A binder for this site on N-formylglutamate amidohydrolase, from Pseudomonadota, faces a mixed chemical problem. The surface is built largely from loops, and it sets charged arginines and exposed backbone groups beside small nonpolar patches. Covering nonpolar surface is generally favorable, but any polar group that loses its water along the way needs a new partner.

The target sequence is: MQLLPTASDHEALDYRPPERQTAPAVVASPHSGSVYPARFLAQTAVPLAALRRAEDAFVDELFAAAPGLGIPFLAARFPRSFVDANREPYELDPGMFEGPLPRPLNHRTTRVAAGLGMMPRVAASGEAIYRGRVPSEEIEHRLETCWRPYHTALSTLVEQTHRQFGTALLIDAHSMPSSASGVGPRERDHRVDIVLGDNHGESCAPDLVDSAERWFAAHGLKVQRNQPYAGGFTTQRYGRPGLNRHALQIEINRSLYMDEGRHHKLANAANIERIMTGFLEEIASQALAVLLPRPLAAE

The starting design, an 81-residue helical minibinder, is: DAALSQYVFFLMQKKKAENGGKEPDASDAKQIFIEFAKVHAEANGLNVPPLTEETKEDDYTPDTKRAYRAFLQFFRILQWF

Predicted starting complex, target first:
């Protein structure tokens, strides 16, 4: 059964279906969005360039091959500084708002303490995004226009994939600032190119994570698991490996493919895109093997 | 600076272990800052008076505010995902 057209028609979403889905995988890019609502920019105390620094810039482009490989691709068009789709919907700082607040409100998290949340309070620099308090009506408006459409579409894609193949692997595609490299239980001078987040083994079958790690290592990339990022809302919501529903977060070090200061791709971005394309081919094959108990080589 | 990011990460992991594996919350973040401030103040020659969970942000001394801004810089990186 094909996905209903509502996911592909929604203005908040960049949905790119394959001609025919041939792999038990879905790629999502919740933080590459760069369509800034004019009314949002009118409210901000920081320039657009400061807001752009929070983007997982170009990650949607790094995974652009997914539809041609038979893999649905979904990205948010909205920027994460407007709505962060990788957070719980009511994970919010109540001090940002004026007017009545929804209940319950998930405000006692380290994300909120850091100035982050479904509607972040601060830009990447740590500067407050908004000139003053935001009308609390924005919470439900942004949930209805951005957050819920994104997760309805993603949920539908994962459910349809699972129904069609008996398994589903969600690749939650992200990038991280180069300053996050080397943070973890290892020594500080250890460079990290890729962080694989499987929610500490809870969101994705180990064989799939092992395959992803081997793929990136074979291409000269240094891989770490769950440190500093084990995943976010997406891995926690969609990763149920006991039900053959797997979610794996990929964090790509931005310095591999872009100039973070100038907000431009580097020449090496083409190489990183090729590596991600081959990764999609490899991991989709491994996801099918998890469902089927016979060797893939016999096929 | 990478050393301080790593120390904040260590304090987060220690708090998670103390919580029986539960992710730290906002109250935990304040306790982590208090611990970070002791080490950061010593390392940077700051005069940060002893802090408790009852110490209000409005009562932070200038050196305590400097430690707090440094903490938030490193802490935010860990929440960025």
């Amino acid at each position: 059964m094909q996905l209903l057209p509502t996911a592909s028609d929604h203005e908040a979403l960049d949905y790119r279906p394959p001609e025919r889905q041939t792999a038990p995988a879905v790629v999502a890019s919740p933080h590459s969005g760069s369509v800034y609502p004019a009314r949002f920019l009118a409210q901000t105390a920081v320039p657009l360039a400061a807001l752009r620094r929070a983007e997982d810039a170009f990650v949607d482009e790094l995974f652009a091959a997914a539809p041609g490989l038979g893999i649905p691709f979904l990205a948010a068009r909205f920027p994460r500084s407007f709505v962060d789709a990788n957070r719980e919907p009511y994970e919010l700082d109540p001090g940002m708002f004026e007017g009545p607040l929804p209940r319950p409100l998930n405000h006692r998290t380290t994300r909120v303490a850091a100035g982050l949340g479904m509607m972040p309070r601060v830009a990447a620099s740590g500067e407050a995004i908004y000139r003053g308090r935001v009308p609390s009506e924005e919470i439900e408006h942004r949930l209805e226009t951005c957050w819920r459409p994104y997760h309805t579409a993603l949920s539908t894609l994962v459910e349809q994939t699972h129904r069609q193949f008996g398994t589903a692997l969600l690749i939650d595609a992200h990038s991280m600032p180069s300053s996050a490299s080397g943070v973890g239980p290892r020594e500080r001078d250890h460079r990290v190119d890729i962080v694989l987040g499987d929610n500490h083994g809870e969101s994705c079958a180990p064989d799939l994570v092992d395959s992803a790690e081997r793929w990136f290592a074979a291409h000269g990339l240094k891989v770490q698991r769950n440190q500093p990022y084990a995943g976010g809302f997406t891995t926690q919501r969609y990763g149920r490996p006991g039900l053959n529903r797997h979610a794996l977060q990929i964090e790509i070090n931005r310095s591999l493919y872009m100039d973070e200061g100038r907000h431009h791709k580097l020449a090496n971005a083409a190489n990183i895109e090729r590596i991600m394309t081959g990764f999609l081919e490899e991991i989709a094959s491994q996801a099918l093997a998890v469902l089927l108990p016979r060797p893939l080589a016999a096929e | 600076d990478a050393a301080l990011s790593q120390y904040v990460f260590f304090l987060m992991q220690k708090k998670k272990a103390e919580n029986g594996g539960k992710e730290p919350d906002a109250s935990d973040a304040k306790q982590i800052f208090i611990e970070f401030a002791k080490v950061h103040a010593e390392a940077n020659g700051l005069n940060v008076p002893p802090l408790t969970e009852e110490t209000k942000e409005d009562d932070y001394t200038p050196d305590t505010k400097r430690a707090y801004r440094a903490f938030l810089q490193f802490f935010r990186i860990l929440q960025w995902f």

All structures and binding effects here are computed, and only experiments could confirm them. Each trial makes two swaps in the current lead, which at first is the starting design.

Trial 1 combines A3→W and A26→E. The binder's A3, in helix 1, has no steady partner, while A26, in helix 2, rests against target R108 and shares a backbone hydrogen bond with it. The variant is a poorer predicted binder. It cannot be placed on the target with confidence, so there are no contacts to explain the loss.

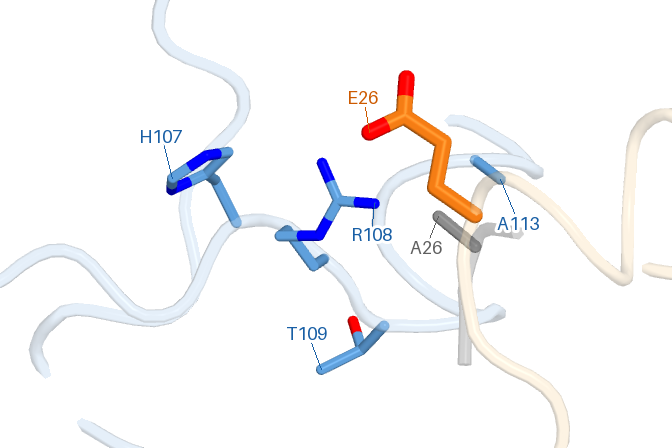
The A26→E swap near target R108 and T109, with the old side chain in gray, the new one in orange and target residues in blue. Each close-up shows one of several predicted models, with close polar atoms joined by dashes; the description keeps to bonds found in a majority of the models.

Trial 2 pairs A3→L, at the same unengaged position, with A26→E beside target R108. This design also comes out behind in the prediction, again without a reliable bound structure. Suspicion falls on the shared glutamate, although position 3 changes both times and cannot be cleared.

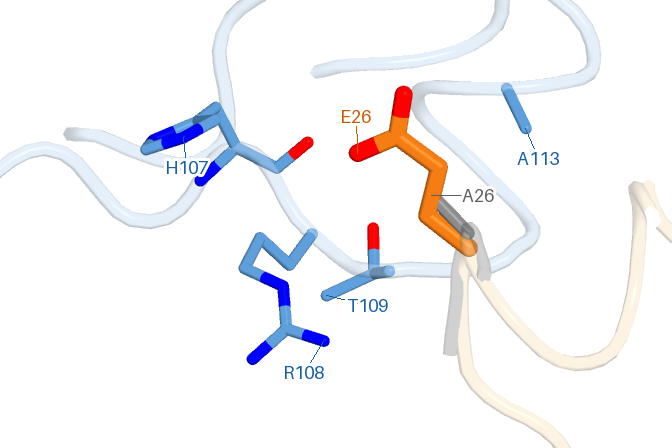
The A26→E swap, shown with target H107, R108, T109 and A113.

Trial 3 makes M12→L and I77→L. The binder's M12, in helix 1, has no lasting contact, whereas I77, in helix 3, touches target A180 and hydrogen-bonds through its backbone to Y229. The variant is predicted to bind more weakly, and the starting design stays. The bound arrangement is uncertain. Isoleucine's branching may fit this spot better than leucine's, but the two swaps are not separated.

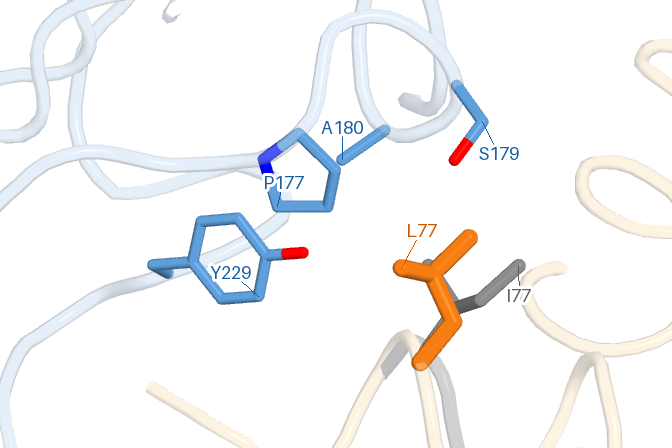
The I77→L swap among target P177, S179, A180 and Y229.

Trial 4 introduces S5→L and F81→Q. In helix 1, S5 only grazes target V183. The C-terminal F81 lies against target R87, R111, Y229, G231 and G232, with a backbone hydrogen bond to R80. The result is a far better predicted binder and becomes the current lead.

L5 now packs against target V183. Q81 stays against target Y229 and G231, and adds hydrogen bonds to Q249 and the G231 backbone. An amide plausibly satisfies polar groups that a phenyl ring can only cover, while leucine offers valine a nonpolar partner. Either swap could supply the gain, which comes despite some lost packing at binder F9 and Q79.

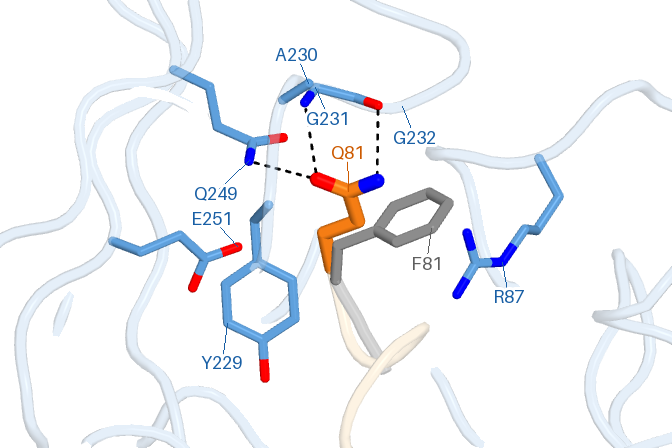
The F81→Q swap, with target R87, Y229, G231 and Q249 among its neighbors.

Trial 5 tests F10→E in helix 1 and S27→D in helix 2, where neither old residue holds a steady contact. The pair is computed to be strongly favorable, and both swaps are carried forward. E10 forms a salt bridge with target R186, D27 forms another with target R108, and the binder's K16 gains a hydrogen bond to target H200. Matching acids to arginines is a likely reason, though the share of each swap is unknown.

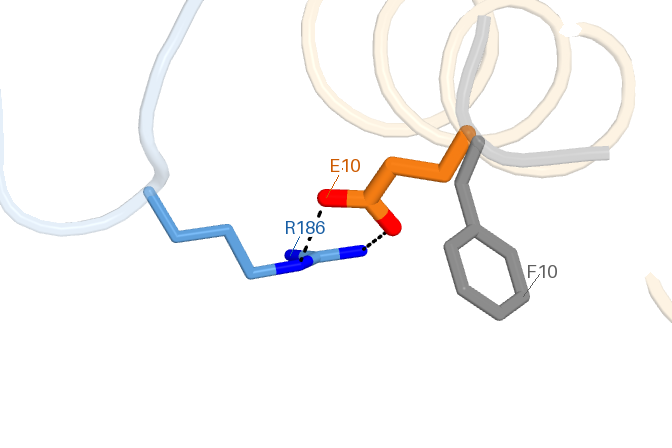
The F10→E swap beside target R186.

Trial 6 changes helix 3 with F75→L and Q79→L. F75 touches target T110 and A114, while Q79 packs against and hydrogen-bonds to target T110 and R111, and its backbone bonds to R87. This variant is predicted to bind more tightly and takes over as the current lead.

The leucines preserve the packing and the backbone bond to target R87. The glutamine's side-chain bonds disappear, but the backbones of binder P24 and D25 now bond to target T110. That threonine may be better served by this combination of backbone partners and nonpolar cover.

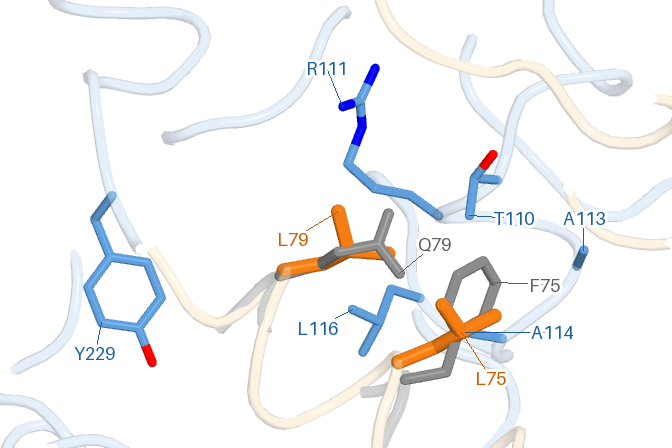
The Q79→L and F75→L swaps near target T110, R111 and A114.

Trial 7 brings K16→R and P50→E. K16, in helix 1, hydrogen-bonds to target H200, and the binder's loop residue P50 has no regular partner. Predicted binding is about the same, so the current lead stands. R16 keeps the bond and adds packing on the histidine, while E50 remains unengaged. Either long, basic side chain seems adequate at position 16.

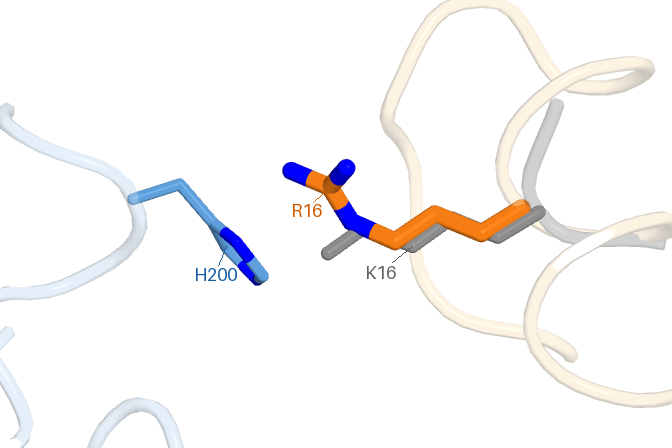
The K16→R swap next to target H200.

Trial 8 alters the binder's tail with W80→N and Q81→N. W80 lies against target A54, R80, A124, P177 and Y229, and Q81 hydrogen-bonds to target R87, A230, G231 and Q249. The variant comes out level in the prediction and is not kept. N80 gives up the ring's packing but touches target L116 and hydrogen-bonds to R80 and R87. N81 still bonds to target G231 and Q249. New polar contacts may offset the lost nonpolar surface.

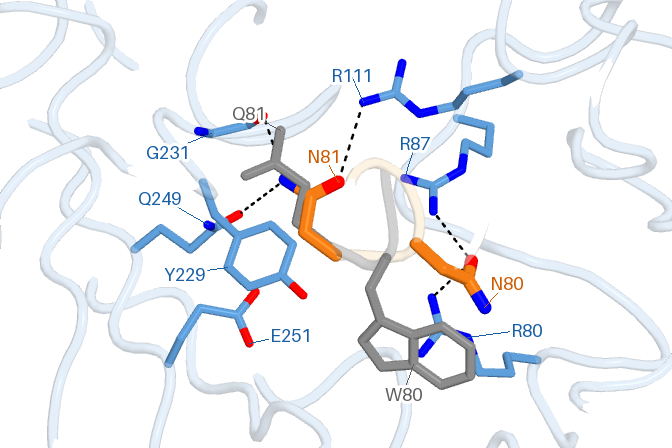
The W80→N and Q81→N swaps with target R80, R87, R111, Y229 and Q249.

Trial 9 applies F9→T and P24→T. F9, in helix 1, spreads over target V183, G184, Q227 and P228, and the loop residue P24 bonds through its backbone to target T110. The design is expected to be a weaker binder. T9 merely brushes target Q227, and T24 scarcely reaches T110. Binder Q13 gains a hydrogen bond to Q227, but E10 loses its salt bridge. Threonine is probably too small to replace the ring, although the loop swap may also cost something.

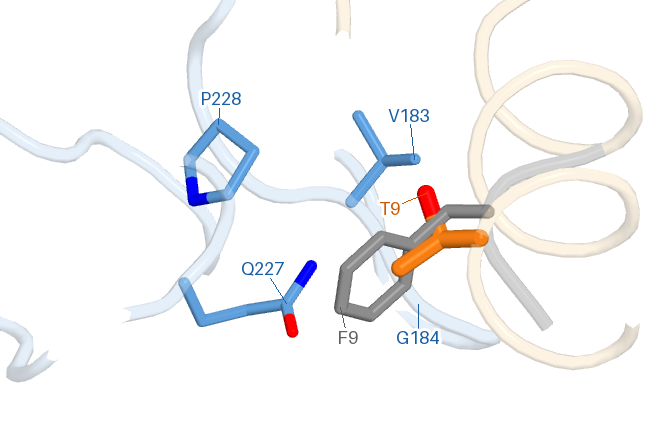
The F9→T swap facing target V183, G184, Q227 and P228.

Trial 10 joins Q6→D to Q81→N. Q6, in helix 1, hydrogen-bonds to the backbone of target G184, and Q81 sits by target Y229, G231 and Q249. The prediction hardly moves, and neither swap is retained. D6 still bonds to G184, as N81 does to G231 and Q249, which may explain the tolerance. The salt bridge from binder E10 to target R186 is lost, suggesting that it is not essential by itself.

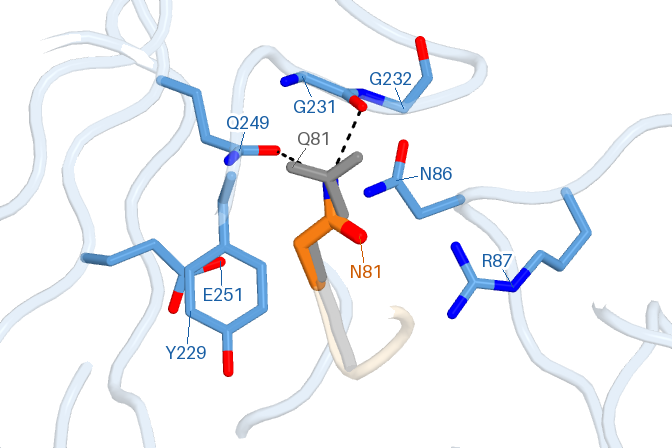
The Q81→N swap near target N86, R87, Y229, G231 and Q249.

Trial 11 makes D27→Q and W80→V, replacing the acid paired with target R108 and the large ring that reaches target A54, A124 and P177. Computed binding is essentially unchanged, leaving the current lead in place. Q27 has no steady contact, while V80 retains packing on target P177 and Y229 and backbone bonds to R80 and R87. Together with trial 8, this suggests that the backbone at binder position 80 matters more than the ring.

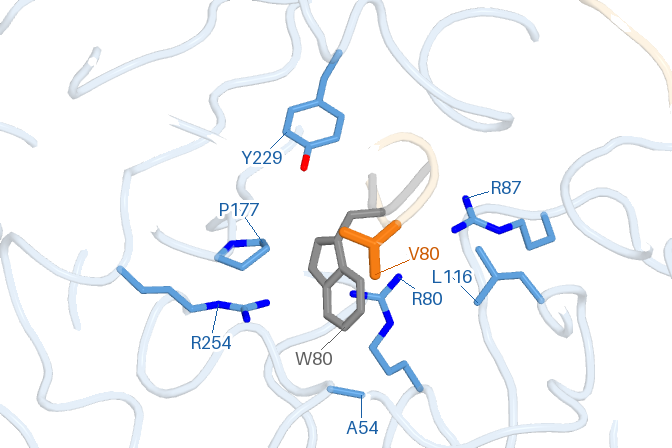
The W80→V swap among target A54, R80, R87, P177 and Y229.

Trial 12 tests Q6→Y and L78→F. Q6 bonds to the target's G184 backbone, and L78, in helix 3, touches target V183. The pair is computed to be unfavorable. Y6 lies along target V183, G184 and P185 without that hydrogen bond, and F78 extends to target P228. Binder W80 also loses its backbone bond to target R87. The added bulk may nudge the binder away from its better contacts.

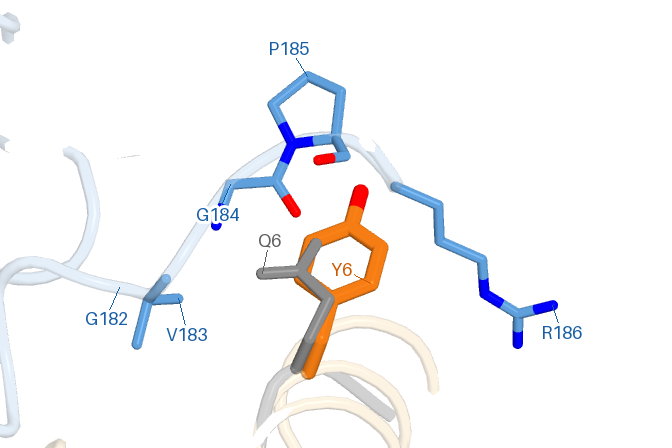
The Q6→Y swap along the target loop from G182 to R186.

Trial 13 combines T61→S, in a binder loop with no stable target contact, and Q81→N, at the residue bonded to target A230, G231 and Q249. The variant ties with the current lead in the prediction and is set aside. S61 stays unengaged, and N81 holds on to target G231 and Q249 while its backbone bonds to N86 and R87. This is the cleanest sign that the shorter amide serves about as well.

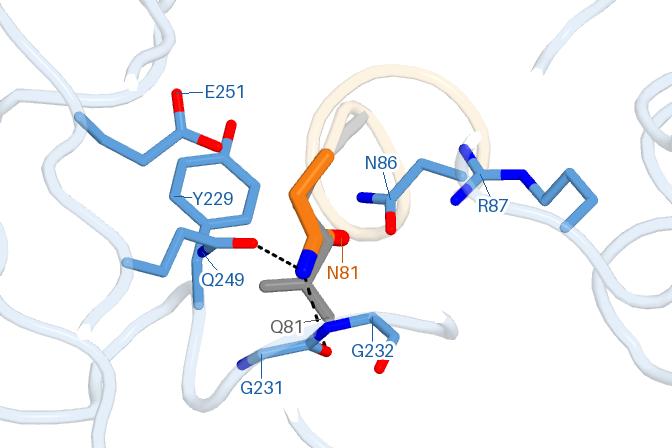
The Q81→N swap, shown with target N86, R87, G231 and Q249.

Trial 14 introduces L5→M and Q81→R. L5 rests on target V183, and Q81 uses its amide to bond to target A230, G231 and Q249. This design is a poorer predicted binder. M5 maintains the valine contact, but R81 makes none of those side-chain bonds, though it packs against target Y229 and Q249. The long, charged arginine is therefore the likelier cause.

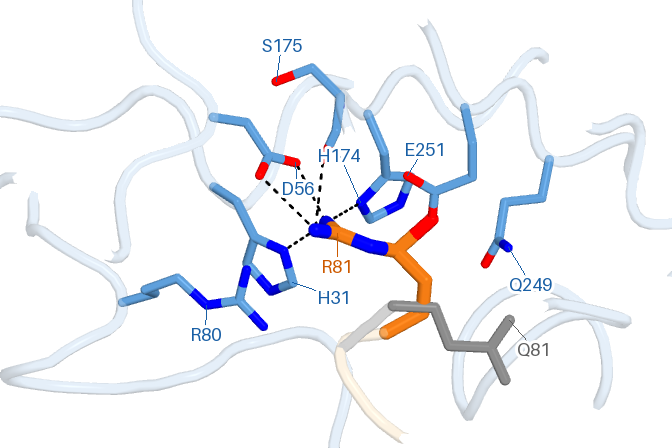
The Q81→R swap with target H31, D56, R80, Q249 and E251.

Trial 15 pairs F9→Y with L79→P. F9 covers the target patch around V183 and Q227, while L79 packs against target T110 and R111 and bonds through its backbone to R87. The variant comes out far behind in the prediction.

Y9 keeps most of the ring's contacts and adds a hydrogen bond to target Q227. P79 touches target Y229 in place of the leucine's partners, and binder P24, D25 and L75 all lose hold of target T110. Proline lacks a backbone NH and constrains the chain, so distortion at the end of helix 3 is a reasonable inference.

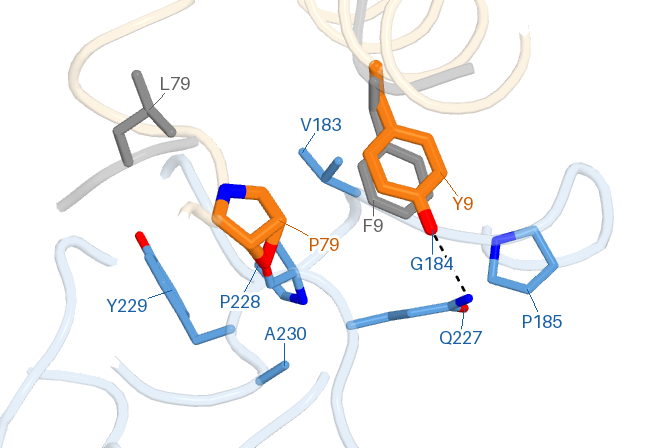
The F9→Y and L79→P swaps with target V183, G184, Q227 and Y229.

Trial 16 applies L72→V and Q81→K. L72, in helix 3, lightly touches target A113 and A114, and Q81 holds its hydrogen bonds around target G231 and Q249. The design is predicted to bind much more weakly. V72 packs against target A114, whose backbone loses a bond from binder R76. K81 gains a salt bridge with target E251 but gives up the amide's bonds. That bridge may not repay the cost of burying a charge near the target's arginines, though V72 could contribute to the loss.

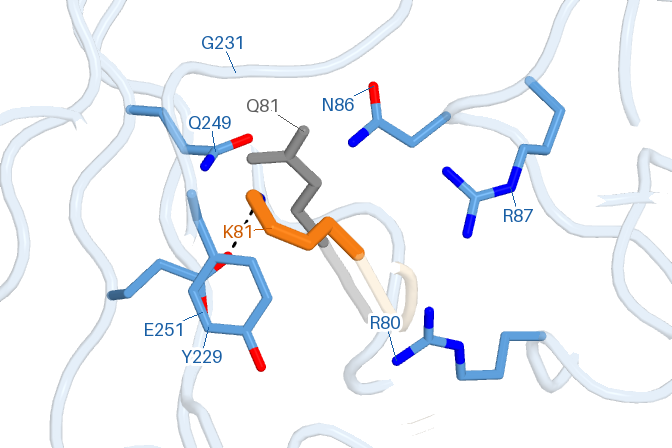
The Q81→K swap near target R80, R87, Y229, Q249 and E251.

Trial 17 makes P50→E, at a loop position without a target partner, and Q81→T, at the residue nestled against target Y229 and G231. Predicted binding stays about even, and the current lead is unchanged. E50 again finds no partner. T81 hydrogen-bonds to target R87, bonds through its backbone to N86, and packs against Y229, G231 and Q249. A small, neutral polar side chain appears to suit this pocket even without an amide.

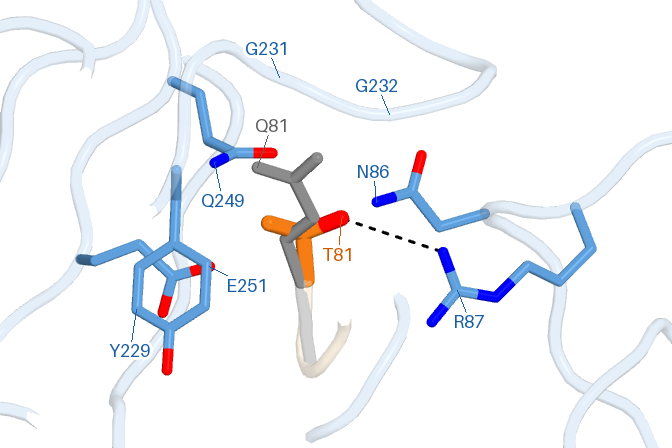
The Q81→T swap among target N86, R87, Y229, G231 and Q249.

The best design overall is the one from trial 6, carrying S5→L, F10→E, S27→D, F75→L, Q79→L and F81→Q. It is a far better predicted binder than the start, and its interface is modelled with confidence.

Its sequence is: DAALLQYVFELMQKKKAENGGKEPDADDAKQIFIEFAKVHAEANGLNVPPLTEETKEDDYTPDTKRAYRAFLQFLRILLWQ

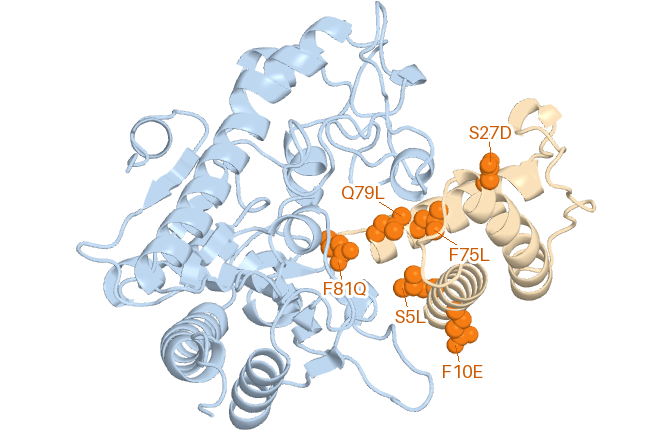
The whole final complex, with the target in pale blue, the binder in pale orange and side chains that differ from the start as orange spheres.

The predictions favor a binder anchored by the end of helix 3 and its tail. Position 81 does best with a modest, neutral polar side chain, such as Q, N or T, near target Y229, G231 and Q249. Position 80 accepts W, N or V in the combinations tried, always with its backbone bonded to target R80. The favored design has leucines at 75 and 79 against target T110, and retains I77 and A26.

Along helix 1, the predictions favor leucine at 5, a hydrogen-bonding residue at 6 and an aromatic ring at 9, all around target V183 and G184. Acids at binder positions 10 and 27, facing target R186 and R108, are favorable as a pair, although each salt bridge is lost in one variant with little predicted effect. The choices to avoid, all inferred from paired swaps, are a positive charge or a phenyl ring at 81, proline at 79, a small residue at 9, glutamate at 26, and aromatic bulk at 6 and 78 together.